Nanobody variants against a thioesterase superfamily protein

The surface covered by this nanobody was mostly beta strand and adjoining loops, with a small hydrophobic patch and several arginines. It belonged to a thioesterase superfamily protein from Alphaproteobacteria. Nothing was measured in a lab: all structures and outcomes were computed.

Target sequence: MNLWLRVVAVIVSTFFRPRIPFSGDSVLRFRVWPHDLDINIHMNNARYMALMDLGRLDLIVRCGLWRRVLKDRWQPVIGAALVRFRRPLGPFQRFTLTSRVLGWDEKWLYIEHVLQSGATVACHAVVRGAFVAQGAVIPPQQVADLAGGGVSQPLPAWIAAWRDADRAFEPA

Starting nanobody: QLQLVESGGGLVQAGGSMRLSCAASGTISRYIMGWHRQAPGKQRELVAKIFGEGTDYDDSVKGRFTISRDNTKNTVYLQMNSLKVEDTAVYYCAAQQGWDDHFRYWGQGTQVTVSS

Predicted structure:
């Protein structure tokens, strides 16, 4: 199934799946198809990132935010991602994408993504993002409140290190 | 520091069944959990692992052993059916965080002996 067909399938299926809590898990199941492959006959790294978009969409719809996102014209934006590629996925290999809200600070929501086949991790990522409406960033706590999410779990200590490294990041 | 304690081992006749349990001192939902075994005079080998809803098995036990877990009890199980004398070993519970390349936390092991 090519990427476009996956997008349509996820969008349609999301409205028929049961709701999940804001802190719950989105699990999507996929198979590697020929158009996903790079020249090394393994799944293209950019495809992992595209599939993660679908995981975040599933979360937004199923946690109940989707109507507010449309009504108030919230624009999702991504600030950064930390991605670790562990094992390649080969032709026709079945895999799952698990997506969840890890937590948030004053500026960003942190979404964890894990792609795995069986018990073997293929890719592990954390994306930080926000919603913007009418030129203003929506505070992450306000987003959580609307979804019934309560107070953020403490973020892992390495998130602070990532933020510090990001402030020092400069192009060569 | 995650601590792991195995239980459920003992003596069983060939063809029998046994269930091992591994109790963890903390939350296991984000760990790759595994069972390894070490027969006398042999190297320790991975038998099964579980992460999320996914499982992997060594070919020698596929179809006979089932790994499962209960995240609310922080417990991992190994259901062993159709046991063979060759399955005799010390069985170890182990845990690996998703960023590690190897299992980092280990239990002390439980003996499983399969008699003919």
């Amino acid at each position: 199934m090519n990427l476009w067909l996956r997008v349509v399938a996820v969008i349609v299926s999301t409205f028929f799946r049961p709701r999940i809590p804001f802190s719950g898990d989105s699990v999507l199941r996929f198979r590697v198809w020929p158009h996903d492959l790079d020249i090394n006959i393994h799944m293209n790294n950019a495809r992992y990132m595209a599939l993660m978009d679908l995981g975040r969409l599933d979360l937004i719809v199923r946690c109940g935010l989707w109507r507010r996102v449309l009504k108030d014209r919230w624009q999702p934006v991504i600030g950064a991602a930390l991605v670790r590629f562990r094992r390649p996925l080969g032709p026709f290999q079945r895999f799952t994408l698990t997506s969840r809200v890890l937590g948030w600070d004053e500026k960003w929501l942190y979404i964890e993504h894990v792609l795995q086949s069986g018990a073997t991790v293929a890719c592990h990522a954390v994306v930080r993002g926000a919603f913007v409406a009418q030129g203003a960033v929506i505070p992450p706590q306000q987003v959580a409140d609307l979804a019934g999410g309560g107070v953020s779990q403490p973020l892992p200590a390495w998130i602070a290190a990532w933020r510090d490294a990001d402030r020092a990041f400069e192009p060569a | 520091q995650l601590q792991l304690v195995e239980s459920g081992g003992g003596l069983v006749q060939a063809g029998g069944s046994m269930r091992l349990s591994c109790a963890a001192s903390g939350t296991i939902s984000r760990y790759i959990m595994g069972w390894h075994r070490q027969a006398p005079g042999k190297q320790r080998e991975l038998v099964a692992k579980i992460f999320g809803e996914g499982t992997d098995y060594d070919d020698s036990v596929k179809g006979r052993f089932t790994i499962s877990r209960d995240n609310t009890k922080n417990t991992v199980y190994l259901q062993m059916n159709s046991l063979k004398v060759e399955d005799t070993a010390v069985y170890y519970c182990a845990a690996q965080q998703g960023w590690d390349d190897h299992f980092r936390y280990w239990g002390q092991g439980t003996q499983v002996t399969v008699s003919s």

Numbering is sequential along each chain, not by an antibody scheme. In the starting model, the binder's CDR1 lay against target R100 and E112, CDR2 covered the target stretch from V114 to V121, and CDR3 ran along target R84 and R86. Each mutant was made from the current lead, initially the starting design.

1. I50Y changed a binder CDR2 isoleucine that only grazed target A119. The short version for I50Y: far worse predicted binding than the current lead. No reliable bound pose emerged. So slight a contact could not explain the loss, though the bulky ring may have disturbed the nanobody's own packing.

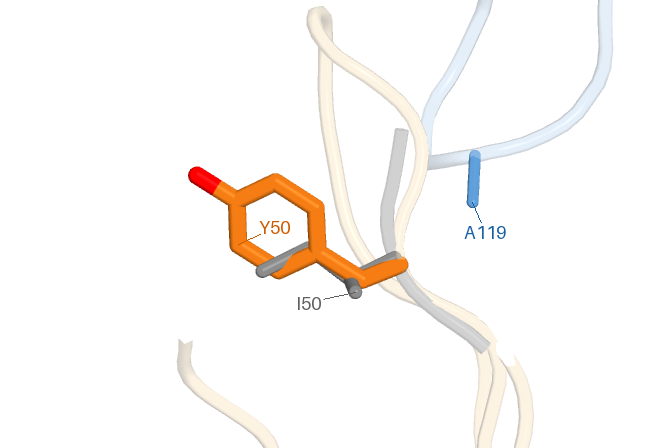
I50Y near target A119, with the mutant laid onto the earlier pose, the old side chain gray, the new one orange and the target residue blue. Dashes in these pictures mark polar contacts in a single prediction; the text counts only contacts that most of the models share.

2. F51Y added a hydroxyl to a CDR2 phenylalanine that rested on target V114, A119 and V121 and made a backbone hydrogen bond with target Q116. The substitution was predicted to reduce affinity sharply. The binder could not be placed with confidence, perhaps because the hydrophobic patch had no room or partner for a hydroxyl.

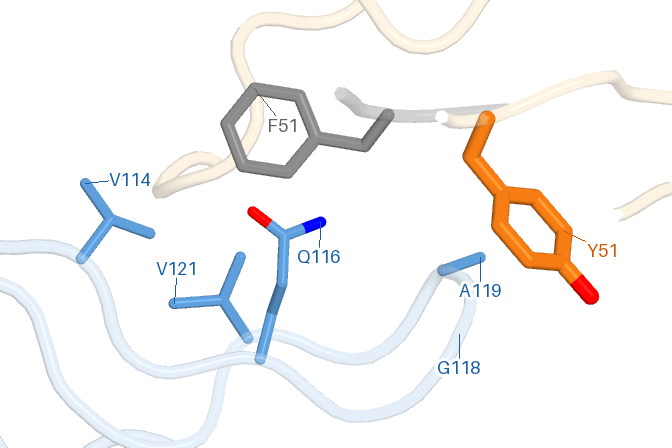
F51Y with target V114, Q116, G118, A119 and V121.

3. R30T+G98D altered two binder loops. In CDR1, R30 had formed a salt bridge with target E112 while lying against like-charged target R100; in CDR3, G98 had made a backbone hydrogen bond with target R86. Predicted affinity, with the current lead as reference, decreased greatly. No dependable complex was modelled, and either mutation could have been responsible.

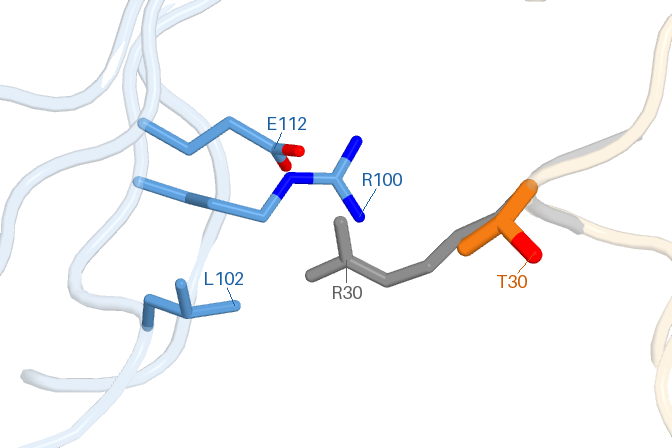
R30T, laid onto the earlier pose, with target R100, L102 and E112.

4. I32P+G54A replaced two lightly engaged residues: CDR1 I32 brushed target A119 and V121, and CDR2 G54 brushed target Q116, G118 and A119. Compared with the current lead, this mutant showed a large loss of predicted affinity. Its pose was uncertain. Adding proline and removing glycine both restrict the backbone, so either may have distorted a loop.

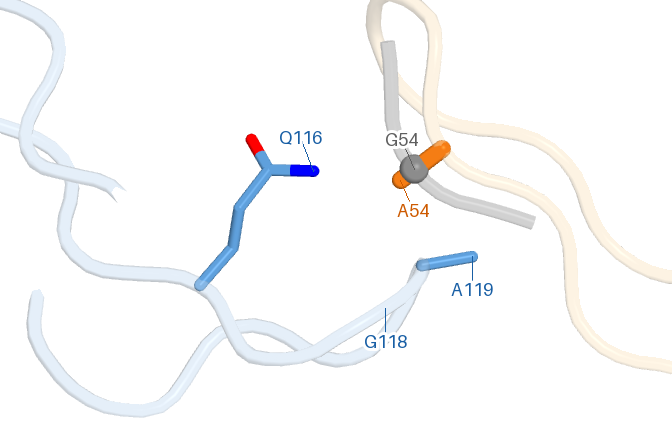
G54A beside target Q116, G118 and A119.

5. D101E lengthened a CDR3 acid that formed a salt bridge with target R86. The binder carrying it roughly matched the current lead in predicted binding and was not carried forward. The glutamate only skimmed target R84 and R86, suggesting that the original salt bridge contributed little, as is common for exposed ion pairs.

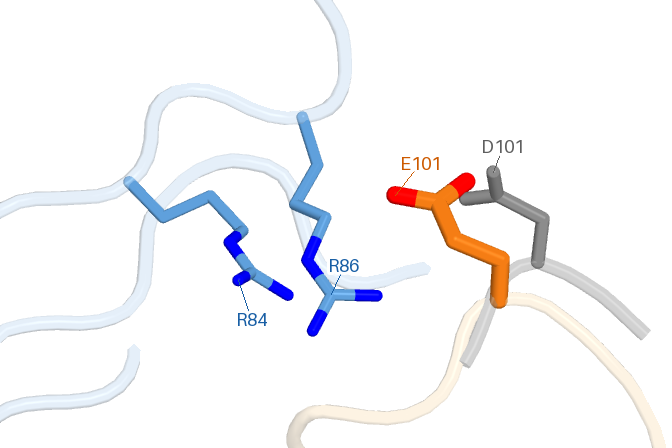
D101E with target R84 and R86.

6. R30H+T55M replaced the binder arginine beside target R100 and E112, plus a CDR2 threonine in faint contact with target G118 and A119. Predicted outcome: the pair stabilized the complex, and this mutant became the current lead. Binder H30 lay against target R100 and hydrogen-bonded to target D25, while binder M55 remained peripheral. Relief of arginine-arginine repulsion may have outweighed the lost salt bridge, although this mutant alone could not separate the two mutations.

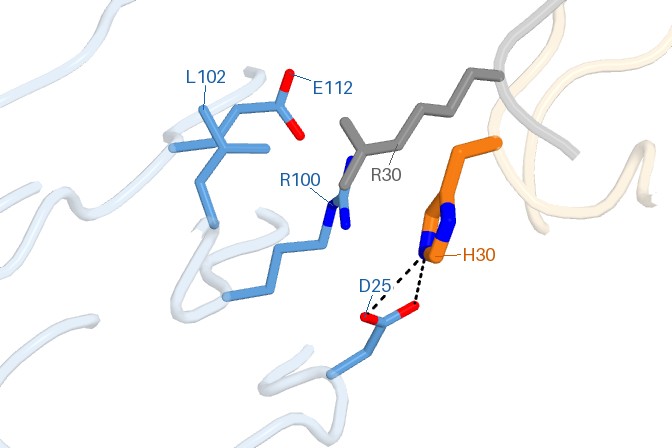
R30H with target D25, R100, L102 and E112.

7. H30E put an acid in place of the histidine touching target D25 and R100. In short, binding was predicted to be much worse than for the current lead. No convincing pose remained. Glutamate might seem a natural partner for target R100, but target D25 and E112 were also nearby and may have repelled it.

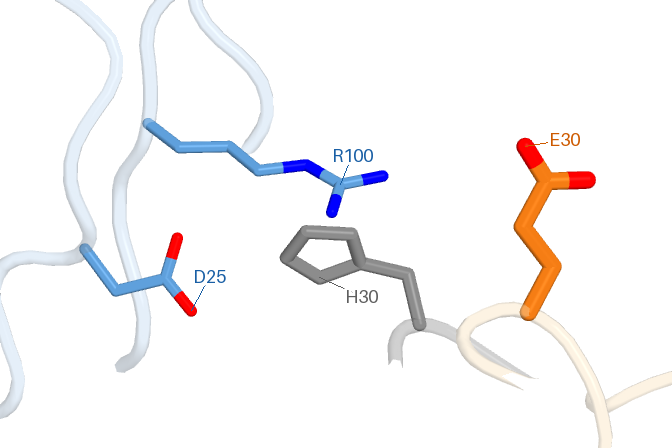
H30E with target D25 and R100.

8. F51V shrank the binder side chain that sat on target V114, Q116, A119 and V121. The substitution greatly reduced computed affinity, and the model found no secure placement for the binder. Valine is hydrophobic, but being short and branched close to the backbone, it probably could not reach the patch.

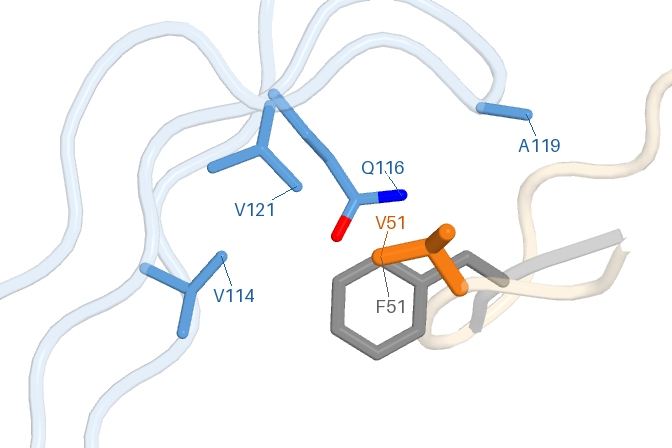
F51V with target V114, Q116, A119 and V121.

9. H30R+M55A restored arginine where histidine had contacted target D25 and R100, and trimmed the methionine grazing target G118 and A119. Expected affinity decreased relative to the current lead. Binder R30 again crowded target R100, without the hydrogen bond to target D25, and binder W99 lost its packing against target W158. Binder A55 kept the same faint contacts, making renewed charge repulsion the more plausible cause.

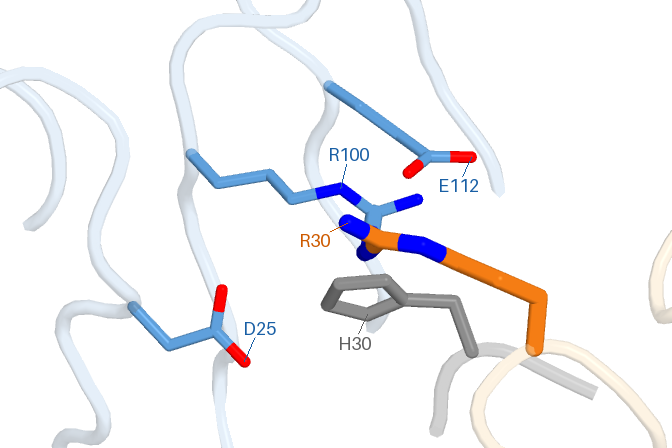
H30R with target D25, R100 and E112.

10. F51L exchanged the ring on target V114, Q116, A119 and V121 for an aliphatic side chain. In comparison to the current lead, the mutant showed a gain in predicted affinity and took its place. Binder L51 kept the backbone hydrogen bond to target Q116 and nestled against target Q116 and A119. Elsewhere, binder H30 gained packing with target D25, and binder G98 lost its backbone bond to target R86. Leucine touched fewer residues, so the gain may have reflected an easier fit, with more reach than valine and less bulk than a ring.

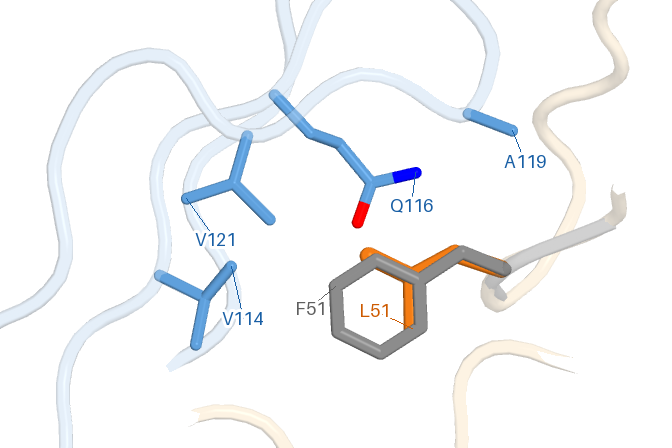
F51L with target V114, Q116, A119 and V121.

11. M55T returned threonine to the binder position that lightly touched target G118 and A119. This mutant performed about as well as the current lead in modelled binding, so methionine stayed. The contacts were equally faint, which pointed to R30H as the useful half of mutant 6.

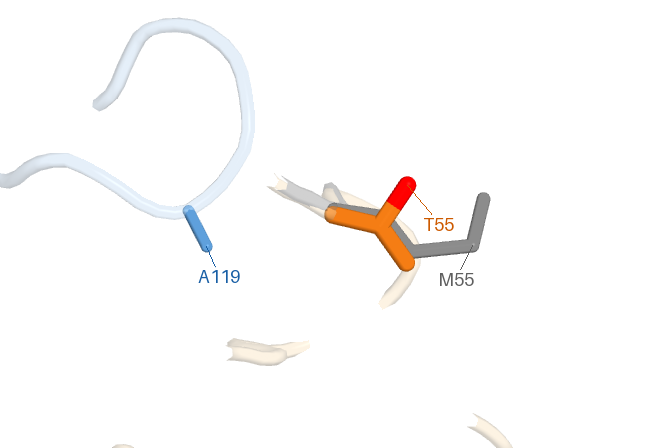
M55T beside target A119.

12. E53Q+M55T combined that same peripheral reversion with neutralizing a CDR2 glutamate salt-bridged to target R29. The computed outcome was a complex of essentially unchanged stability, and neither mutation was kept. Binder Q53 hydrogen-bonded to target R29, and binder G98 regained its backbone bond to target R86. A neutral polar partner apparently sufficed for target R29.

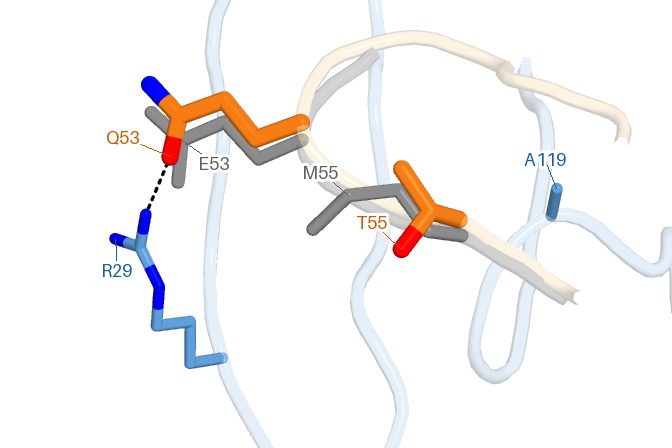
E53Q+M55T with target R29 and A119.

13. L51S+G54V replaced the leucine seated against target Q116 and A119 and the glycine skirting target Q116, G118 and A119. The short version: predicted binding was far worse than for the current lead. No trustworthy pose was found. Serine may have given up hydrophobic packing, or valine may have strained the CDR2 turn; the two effects were not separated.

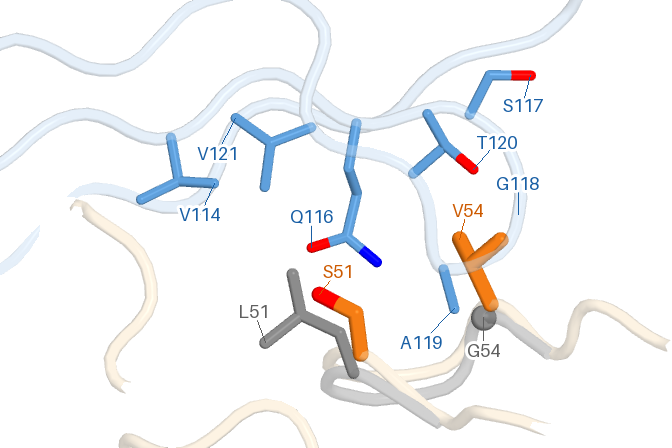
L51S+G54V, laid onto the earlier pose, with target V114 and Q116 through V121.

14. S29K+G98P changed a CDR1 serine with no consistent target contact and a CDR3 glycine that by then only brushed target R86 and H124. The pair enhanced predicted affinity, and the mutant became the current lead. Binder P98 made a backbone hydrogen bond with target R86 and leaned on target V114, binder K29 just reached target D25, and binder K49 regained a hydrogen bond to target T120. Proline may have stiffened CDR3 while adding hydrophobic contact, but lysine could also have contributed.

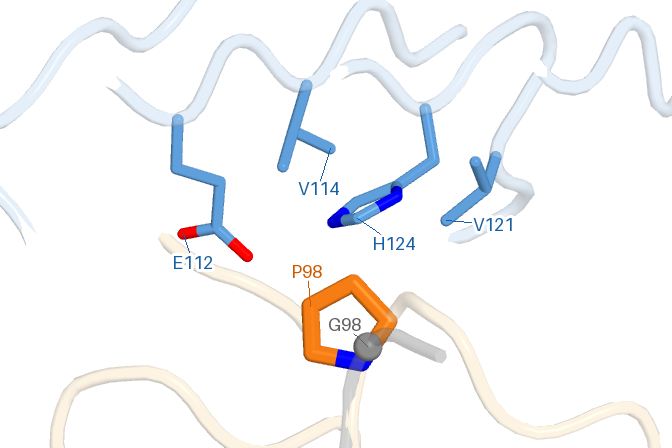
G98P with target E112, V114, V121 and H124.

15. H30Q+D56Y replaced two well-connected binder residues. H30 had packed against and hydrogen-bonded to target D25 and R100. D56, in CDR2, had lain on target G118 and A119, bonding to the backbone of target A119 and T120 and to the T120 side chain. Predicted affinity fell steeply from that of the current lead. Binder Q30 retained only packing with target R100, binder Y56 scarcely met target A119, and binder K49 lost its bond to target T120. The missing hydrogen bonds probably explained the drop, with each mutation's share unknown.

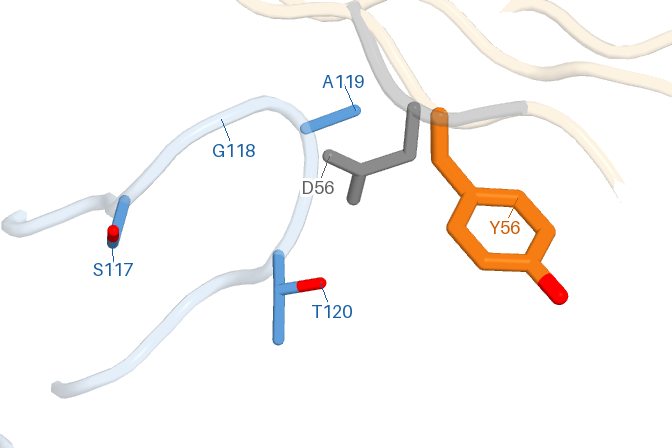
D56Y with target S117, G118, A119 and T120.

The best design overall was mutant 14, carrying S29K+R30H+F51L+T55M+G98P. It had a confidently modelled interface and was predicted to bind far better than the start.

Final sequence: QLQLVESGGGLVQAGGSMRLSCAASGTIKHYIMGWHRQAPGKQRELVAKILGEGMDYDDSVKGRFTISRDNTKNTVYLQMNSLKVEDTAVYYCAAQQPWDDHFRYWGQGTQVTVSS

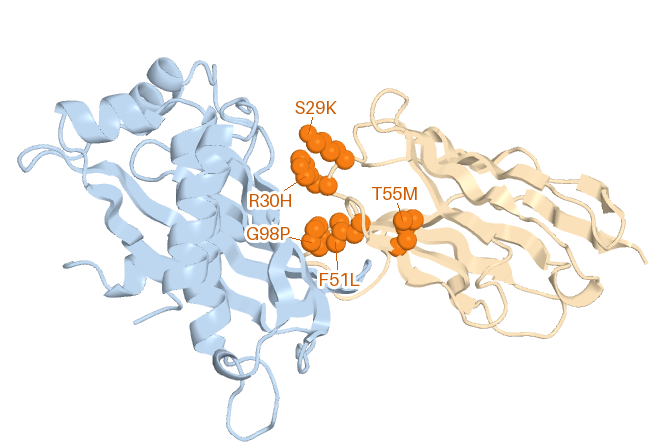
The whole final complex, with the target pale blue, the binder pale orange and side chains that differ from the start as orange spheres.

For this target, the predictions favored a medium-sized hydrophobic side chain at binder position 51, facing target Q116 and A119: leucine ranked above phenylalanine, with tyrosine and valine far behind. At binder position 30, amid the mixed charges of target D25, R100 and E112, they favored designs with histidine, which is mostly neutral and can both donate and accept hydrogen bonds, over those with arginine, and strongly disfavored glutamate. Binder P98 was favored together with K29.

The best model also held the target's A119 and T120 with binder K49 and D56, made backbone bonds from CDR3 to target R84 and R86, and set binder W99 against target H124, P156 and W158, though none of these was tested in isolation. Binder positions 53, 55 and 101 tolerated modest changes. The predictions argued against tyrosine at binder position 50 and, from double mutants only, for caution with proline at 32, tyrosine at 56, aspartate at 98 or replacing glycine at 54.